# Fitting a helical minibinder to the Thr98–Val99 face of a DUF4440 protein

The target is a DUF4440 domain-containing protein from Hyphomonadaceae, and the binder is an 80-residue helical minibinder. Both the structures and the judgments about binding below are computer predictions; nothing has been measured at the bench, and whether any of these designs really binds is unknown.

Target sequence: MKTYKTGLAGGLAALTLAGCVAIDATDVQLHAAPTMSAAEAAALVQARNDDFEALFAAKDAAGLASQMYTKDGRIVPPDAPDQVGHEAIAAYWTGAMTVLGSVDLKTVEAVPAGETHISERTHVTLYAEDGTAIGGGKAVILWTLEDGVWKMQWDSWNDGPVE

Starting binder sequence: SSRRRRRLRRRIIRLARRYIAEGASSEEFIKALFDAISDFDDDDDDDDDARELKRLLRRLRRSGRSLPSIIFAAIAALSS

Backbone model:
């Protein structure tokens, strides 16, 4: 175990020069954590929104839940209780799929938080089976990296309007 | 129960599809839902699911929610 000070907090590397090797009242290992840019984060979550759209259009509610949400994922719909976990989330989207043919999810903004989390603002358009736009909304989504895959941990939305 | 809940849910889904196709308002849909729930069982005032769903619909009506939001809430209420 290494003490970087002779009891002193916060030094500069230059302090360890003459008498000792190494390092180290001033050897503060500061790493800028690798972070993606906002543009990279937006591209990532838009691609995952495209995956959601495809699974929804295929009416694959079980695949949508398991591939798009973390194991403890939570949806937070307007005016209904939260649904937690893949079974409950699949049941919710199965219900929505009985009246919707497709959804459009446009990433408006993404804010990365370290290497493992992205916050997203999303605009939603809902389409009936015949392709008619019948509603919309806006979402705030917390994405997290689960076993190397970006998935939604929290998915909250309301009816809008978006402007 | 469970069987009755599933039948009510399917009826609501059929109504929702029709009202979506016709471009109906949220108010028109809510009214049709109240009528359908009442017709589903003449003794529906003893039916906890029907009573709870009517209570939800009254709240959503007061809140001015969109047609899709009302549909999703009604379907979700009957999925458990």
């Amino acid at each position: 175990m290494k003490t970087y000070k002779t009891g002193l907090a916060g030094g500069l590397a230059a302090l360890t020069l003459a008498g000792c090797v190494a390092i180290d009242a001033t050897d503060v290992q500061l790493h800028a954590a690798p972070t993606m840019s906002a543009a990279e984060a937006a591209a990532l979550v838009q691609a995952r929104n495209d995956d959601f759209e495809a699974l929804f259009a295929a009416k694959d509610a079980a695949g949508l839940a398991s591939q798009m949400y973390t194991k403890d994922g939570r949806i937070v719909p307007p005016d209904a209780p939260d649904q937690v976990g893949h079974e409950a989330i699949a049941a919710y989207w199965t219900g929505a799929m009985t009246v919707l043919g497709s959804v459009d999810l446009k990433t408006v903004e993404a804010v990365p938080a370290g290497e493992t989390h992205i916050s997203e603002r999303t605009h939603v358009t809902l389409y009936a089976e015949d392709g008619t736009a019948i509603g919309g909304g806006k979402a705030v989504i917390l994405w997290t990296l689960e076993d190397g895959v970006w998935k939604m941990q929290w998915d909250s939305w309301n009816d809008g309007p978006v402007e | 129960s469970s069987r009755r809940r599933r039948r009510l849910r399917r009826r609501i889904i059929r109504l929702a599809r029709r009202y979506i196709a016709e471009g109906a308002s949220s108010e028109e849909f809510i009214k049709a839902l109240f009528d359908a729930i009442s017709d589903f069982d003449d003794d529906d005032d003893d039916d906890d699911d029907a009573r709870e769903l009517k209570r939800l619909l009254r709240r959503l009506r007061r809140s001015g929610r969109s047609l899709p939001s009302i549909i999703f809430a009604a379907i979700a209420a009957l999925s458990s």

## How the starting design sits

Three binder helices and one loop meet the target. On helix 1, Ile13 rests on the target's Thr98, the Arg17 side chain hydrogen-bonds to the backbone of Thr98, and Ile20 covers Ile134. Helix 4 supplies most of the greasy contact: Pro68 against Leu126 and Ile134, Ile71 against Val99, Phe72 among Ala96, Val99, Leu100 and Leu126, Ile75 on Gly95, and Ala76 on Tyr92.

The rim is more polar. Arg59 on helix 3 and Arg65 in the loop form salt bridges with the target's Asp79, which Leu60 also touches. Ser66, in the same loop, hydrogen-bonds to Asp159 through both its backbone and its side chain. This design is the first baseline.

## Helix 1 and the Asp159 loop

The first mutant combines I13F and S66D. It is expected to be a much weaker binder, so the baseline stays. Ile13 loses its defined contact with Thr98 and Ser66 its hydrogen bonds to Asp159; neither new side chain is placed with confidence. One plausible reason is charge: Asp66 would put a negative group near the target's own negative Asp159.

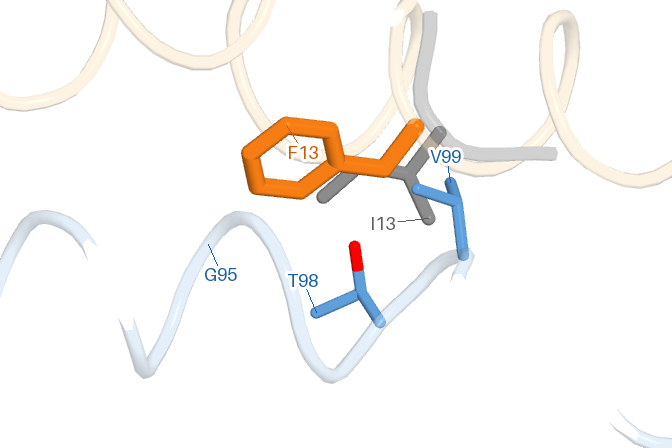
Close-up of I13F, with the old side chain in gray, the new one in orange and the target's Gly95, Thr98 and Val99 in blue. Throughout, dashed lines are the polar contacts of just the one model drawn; some don't hold up in repeat predictions, and the text doesn't count them.

The next mutant carries A16I and I20V, both on helix 1. The pair is predicted to be harmful, and the baseline is unchanged. Ala16 sits close to Val99 with little real contact, while Ile20 covers Ile134; the model is unsure where either replacement goes. Isoleucine's extra bulk at 16 may crowd the space beside Val99, though the pair cannot be separated.

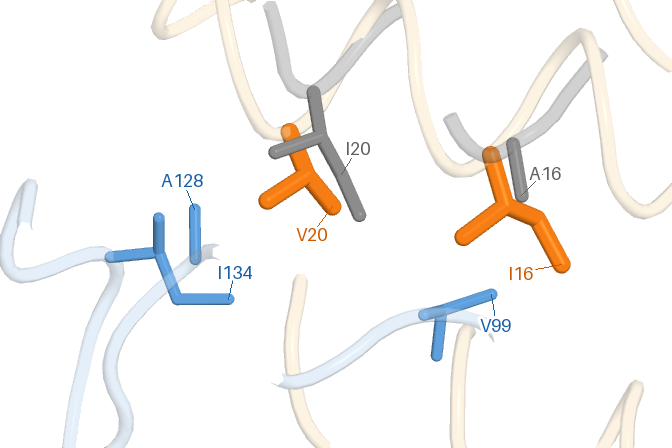
Close-up of A16I and I20V near the target's Val99, Ala128 and Ile134.

A third mutant joins R9M on helix 1 to R65K and S66T in the loop. Predicted affinity decreases, and the mutations are dropped. Arg9 only grazes Gly95 to begin with, whereas Arg65 pairs with Asp79 and Ser66 with Asp159. Lysine keeps the positive charge and threonine keeps a hydroxyl, yet the contacts become uncertain, and the chemistry offers no clear reason.

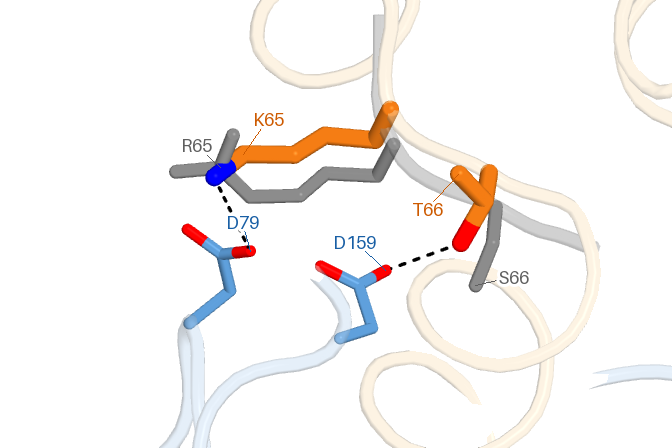
Close-up of R65K and S66T near the target's Asp79 and Asp159.

## Helix 4 joins in

Here L60R on helix 3 is combined with P68F and I75T on helix 4. The combination is predicted to be strongly destabilizing to the complex, and the baseline holds. Before the change, Leu60 lies on Asp79, Pro68 on Leu126 and Ile134, and Ile75 on Gly95; afterwards none of the three positions has a dependable contact. Swapping greasy side chains for polar ones at 60 and 75 may contribute.

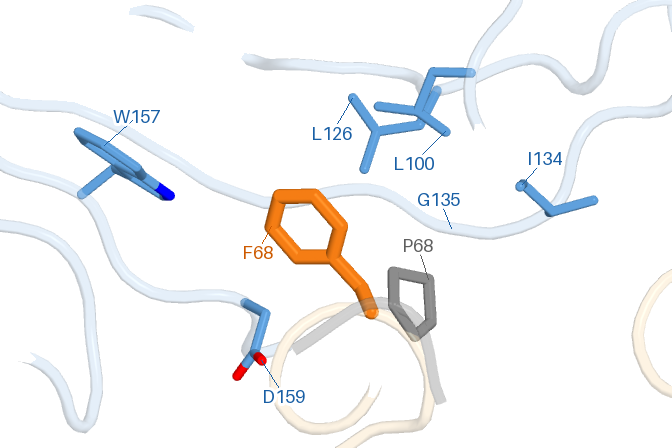
Close-up of P68F with the target's Leu100, Leu126, Ile134, Gly135, Trp157 and Asp159.

The mutant with I13N and I20L returns to helix 1. It is predicted to be highly damaging, and neither mutation is kept. The contacts of Ile13 with Thr98 and of Ile20 with Ile134 both lose their definition. Asparagine is polar where isoleucine offered a greasy surface, which could account for part of the loss.

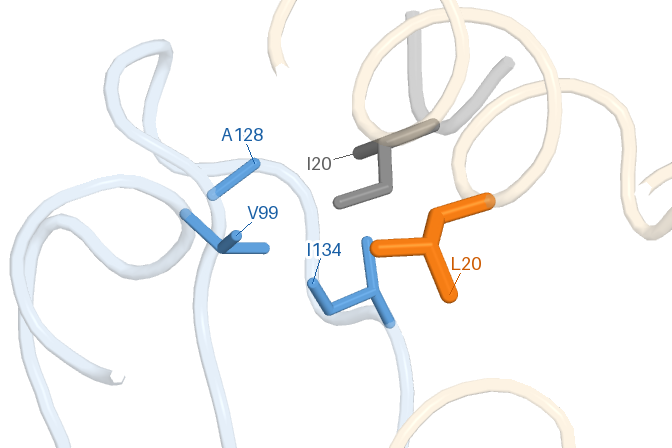
Close-up of I20L near the target's Val99, Ala128 and Ile134.

Next come A16V, L60F and F72T together. This mutant is expected to be a far weaker binder than the baseline, which remains in place. Phe72 has the broadest contact in the interface, touching Ala96, Val99, Leu100 and Leu126, and Thr72 has no trusted placement there. Threonine is much smaller and more polar, a likely contributor, although the other two mutations may share the blame.

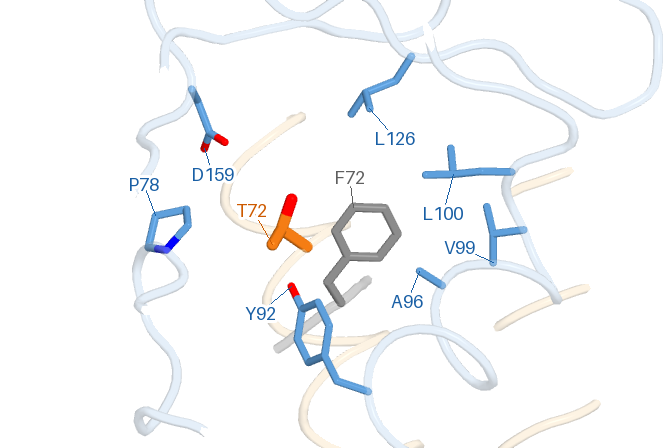
Close-up of F72T with the target's Pro78, Tyr92, Ala96, Val99, Leu100, Leu126 and Asp159.

## Position 71, then the Asp79 rim

I71F is a single mutation on helix 4. Predicted affinity increases greatly, and Phe71 is carried forward into a new baseline. Like Ile71, it lies against Val99, and Ile20 now reaches Val99 too. In exchange, Pro68 gives up Leu126, Phe72 gives up Val99 and Ile75 gives up Gly95. The contact list alone does not explain so large a gain; the larger aromatic surface facing Val99 may help.

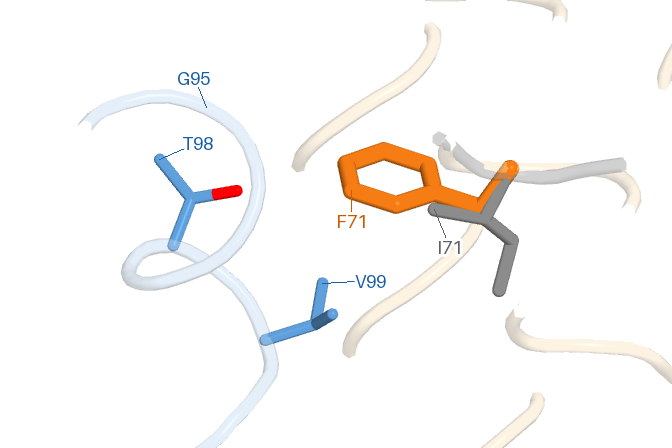
Close-up of I71F beside the target's Gly95, Thr98 and Val99.

The following mutant changes the rim with R59Y, R65N and S66N. It is predicted to be harmful, so the baseline keeps its rim. Contacts do not vanish: Tyr59 and Asn65 hydrogen-bond to Asp79, and Asn66 holds Asp159 while adding the backbone of Gly136. A possible cost is at 65, where neutral asparagine cannot replace arginine's salt bridge to the negative Asp79.

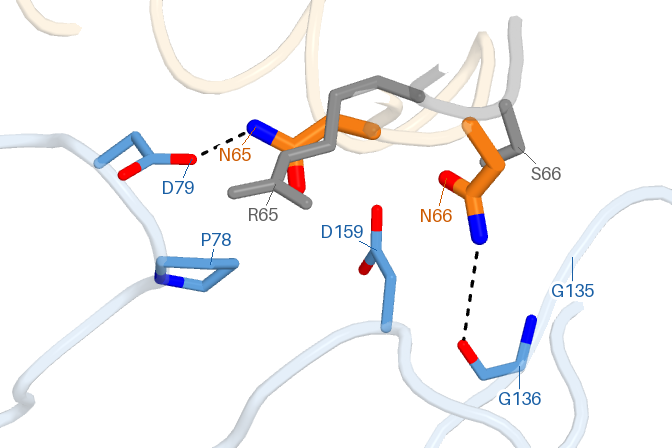
Close-up of R65N and S66N near the target's Pro78, Asp79, Gly135, Gly136 and Asp159.

L56M is tested alone on helix 3. The mutant is expected to be a weaker binder, and Leu56 stays. Both leucine and methionine only brush Asp79, so the contacts do not explain the drop.

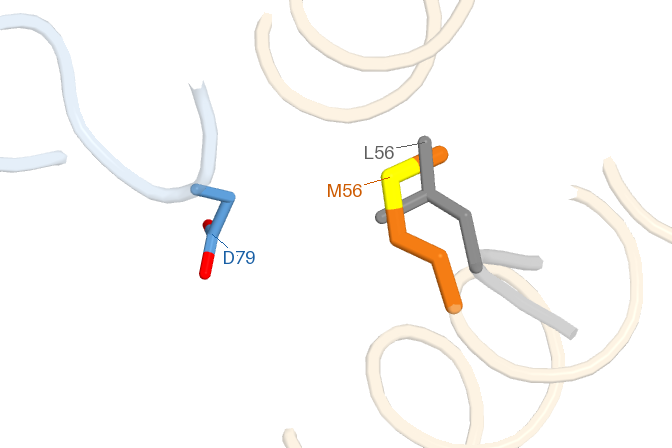
Close-up of L56M beside the target's Asp79.

## Around Thr98 and Val99

R17W on helix 1 is paired with F72H on helix 4. Together they are predicted to be severely damaging, and the baseline does not move. Arg17 loses its hydrogen bond to the Thr98 backbone, and Phe72 its settled place among Ala96, Leu100 and Leu126. Histidine is more polar than phenylalanine, a poor match for those greasy neighbors, but the effect of each mutation remains unseparated.

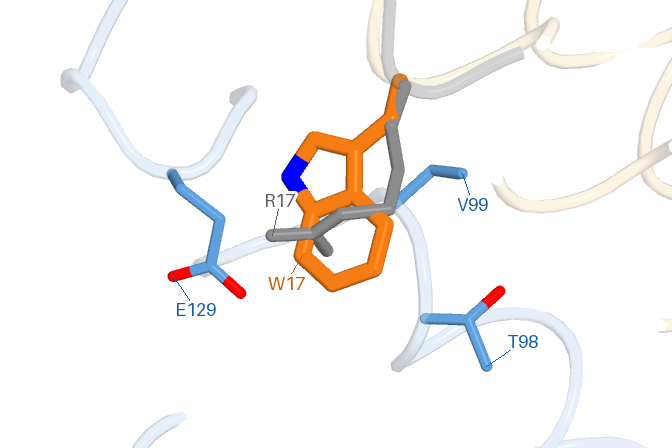
Close-up of R17W, laid onto the earlier design's pose, with the target's Thr98, Val99 and Glu129.

Another mutant pairs R17S with F71Y. It is predicted to destabilize the complex badly, and both mutations are set aside. Tyr71 actually gains contacts, keeping Val99 and adding Gly95 and a hydrogen bond to Thr98. Ser17, however, only skims Thr98 and Val99. Serine is much shorter than arginine, so the lost hydrogen bond to the Thr98 backbone may outweigh those gains.

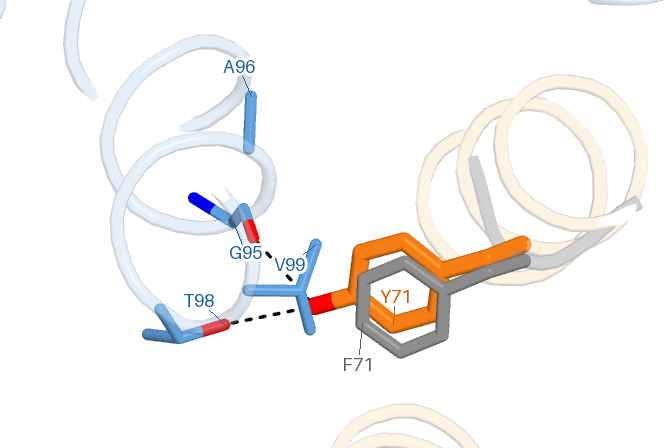
Close-up of F71Y with the target's Gly95, Ala96, Thr98 and Val99.

I13L tests helix 1 with a single mutation. Predicted affinity decreases sharply, and Ile13 is retained. Its contact with Thr98 is no longer confidently placed once leucine takes over. The two side chains are equally large and greasy, which suggests that shape matters here.

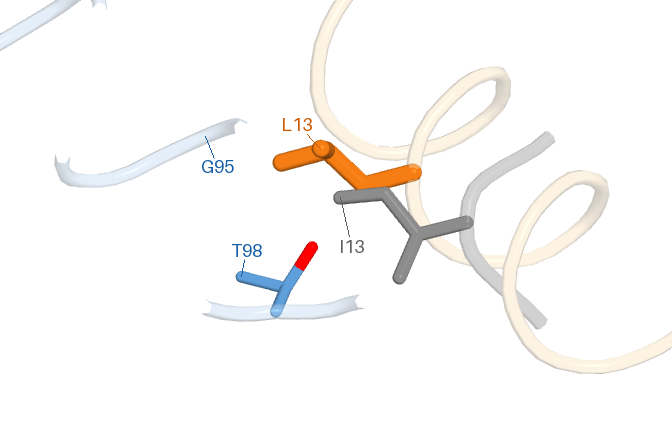
Close-up of I13L beside the target's Gly95 and Thr98.

F72K and A76I come together on helix 4. The mutant is expected to be a much weaker binder, and the baseline stands. Phe72 gives up its defined contacts with Ala96, Leu100 and Leu126, and Ala76 its light touch on Ala80 and Tyr92. A charged lysine is unlikely to suit the greasy site of Phe72, though A76I may also contribute.

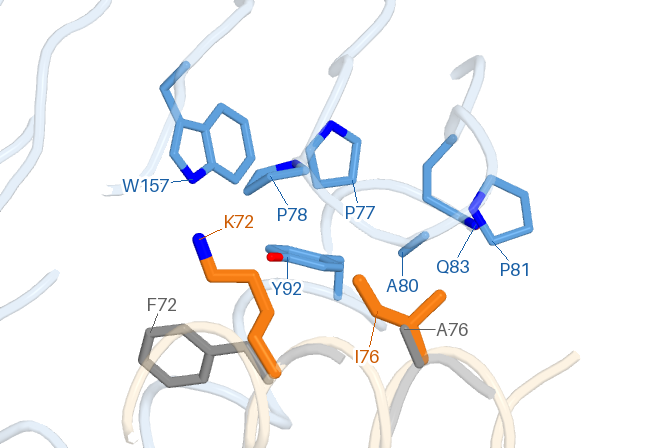
Close-up of F72K and A76I, laid onto the earlier design's pose, with the target's Pro77, Pro78, Ala80, Pro81, Gln83, Tyr92 and Trp157.

A16F stands alone on helix 1. It is predicted to be very damaging, and Ala16 is kept. Phe16 does find contact, with Val99 and Ile134, but Ile20 loses its hold on Val99. The bulky ring may be displacing a neighbor that already does this job.

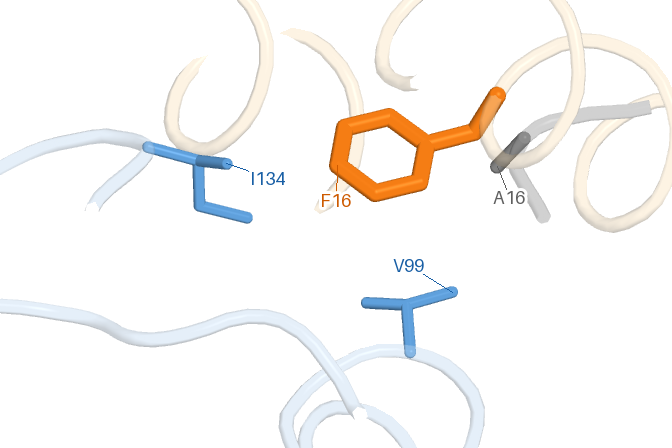
Close-up of A16F with the target's Val99 and Ile134.

## Polar partners at Thr98, Asp79 and Asp159

This mutant carries R17Q on helix 1 and R59H on helix 3. The pair is predicted to be advantageous, and both mutations enter the baseline. Gln17 preserves the side-chain hydrogen bond to the Thr98 backbone, while His59 trades a salt bridge with Asp79 for a hydrogen bond. These contacts show what is preserved, not why the prediction improves, and neither mutation is isolated.

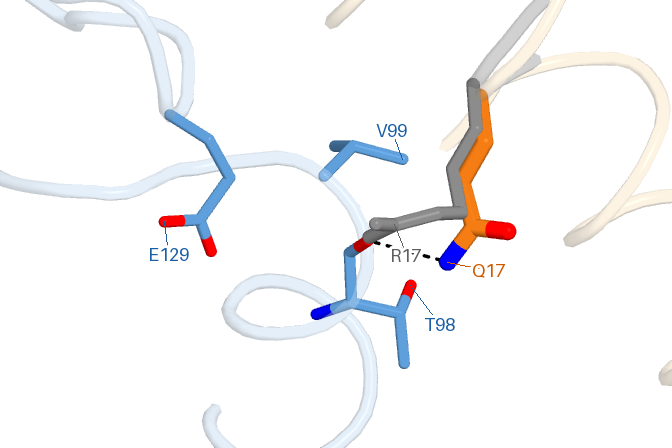
Close-up of R17Q near the target's Thr98, Val99 and Glu129.

R65K in the loop is combined with S69A and S79N on helix 4. The mutant is predicted to stabilize the complex relative to the baseline, and all three mutations are retained. Lys65 forms salt bridges with both Asp79 and Asp159, where Arg65 reached only Asp79. Ala69 gives up a hydrogen bond to Asp159, Asn79 merely nears Ala91 and Tyr92, and Ala76 regains Tyr92. Lysine's positive charge between two negative residues is a reasonable explanation, but not an isolated one.

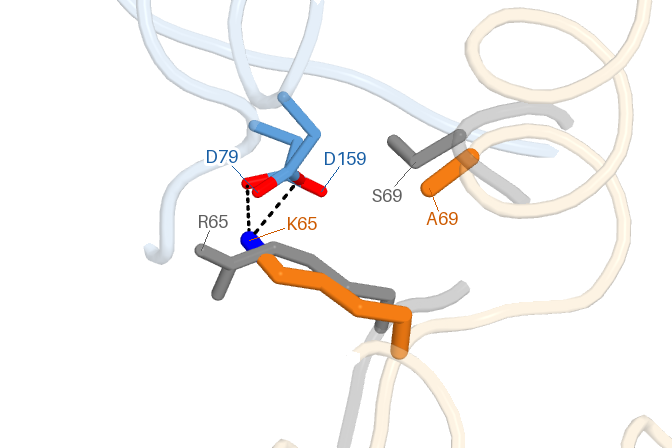
Close-up of R65K and S69A near the target's Asp79 and Asp159.

This last mutant is the overall best, and it is predicted to be a far stronger binder than the starting design.

Final binder sequence: SSRRRRRLRRRIIRLAQRYIAEGASSEEFIKALFDAISDFDDDDDDDDDARELKRLLRHLRRSGKSLPAIFFAAIAALNS

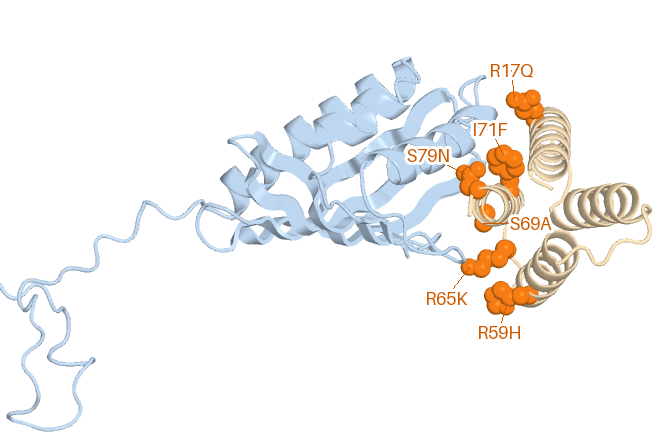
The whole final complex, with the target in pale blue, the binder in pale orange and the side chains that differ from the start as orange spheres.

## What this target wants from a binder

The predictions favor a greasy core with a polar rim. On helix 1, keep Ile13 against Thr98: even leucine, tested alone, is costly. Keep position 16 small, since phenylalanine alone is damaging and valine and isoleucine appear only in losing combinations. Position 17 favors a polar side chain long enough to hold the Thr98 backbone, as glutamine does. Ile20 is best left alone, though its valine and leucine variants were never tested separately.

On helix 4, phenylalanine at 71 has the clearest support, facing Val99. Phe72 should remain large, aromatic and greasy among Ala96, Val99, Leu100 and Leu126; threonine, histidine and lysine all fall in losing combinations. Ala76 suits Tyr92, with only a paired test against isoleucine.

At the rim, a positive side chain at 65 suits Asp79 and Asp159, but lysine appears in both a losing and a winning combination, so its benefit depends on context or company. Avoid adding negative charge near Asp159. Leu56 is worth keeping for reasons the contacts do not reveal. Above all, extra contacts are not enough: Phe16 and Tyr71 both gain some in mutants predicted to bind much less well.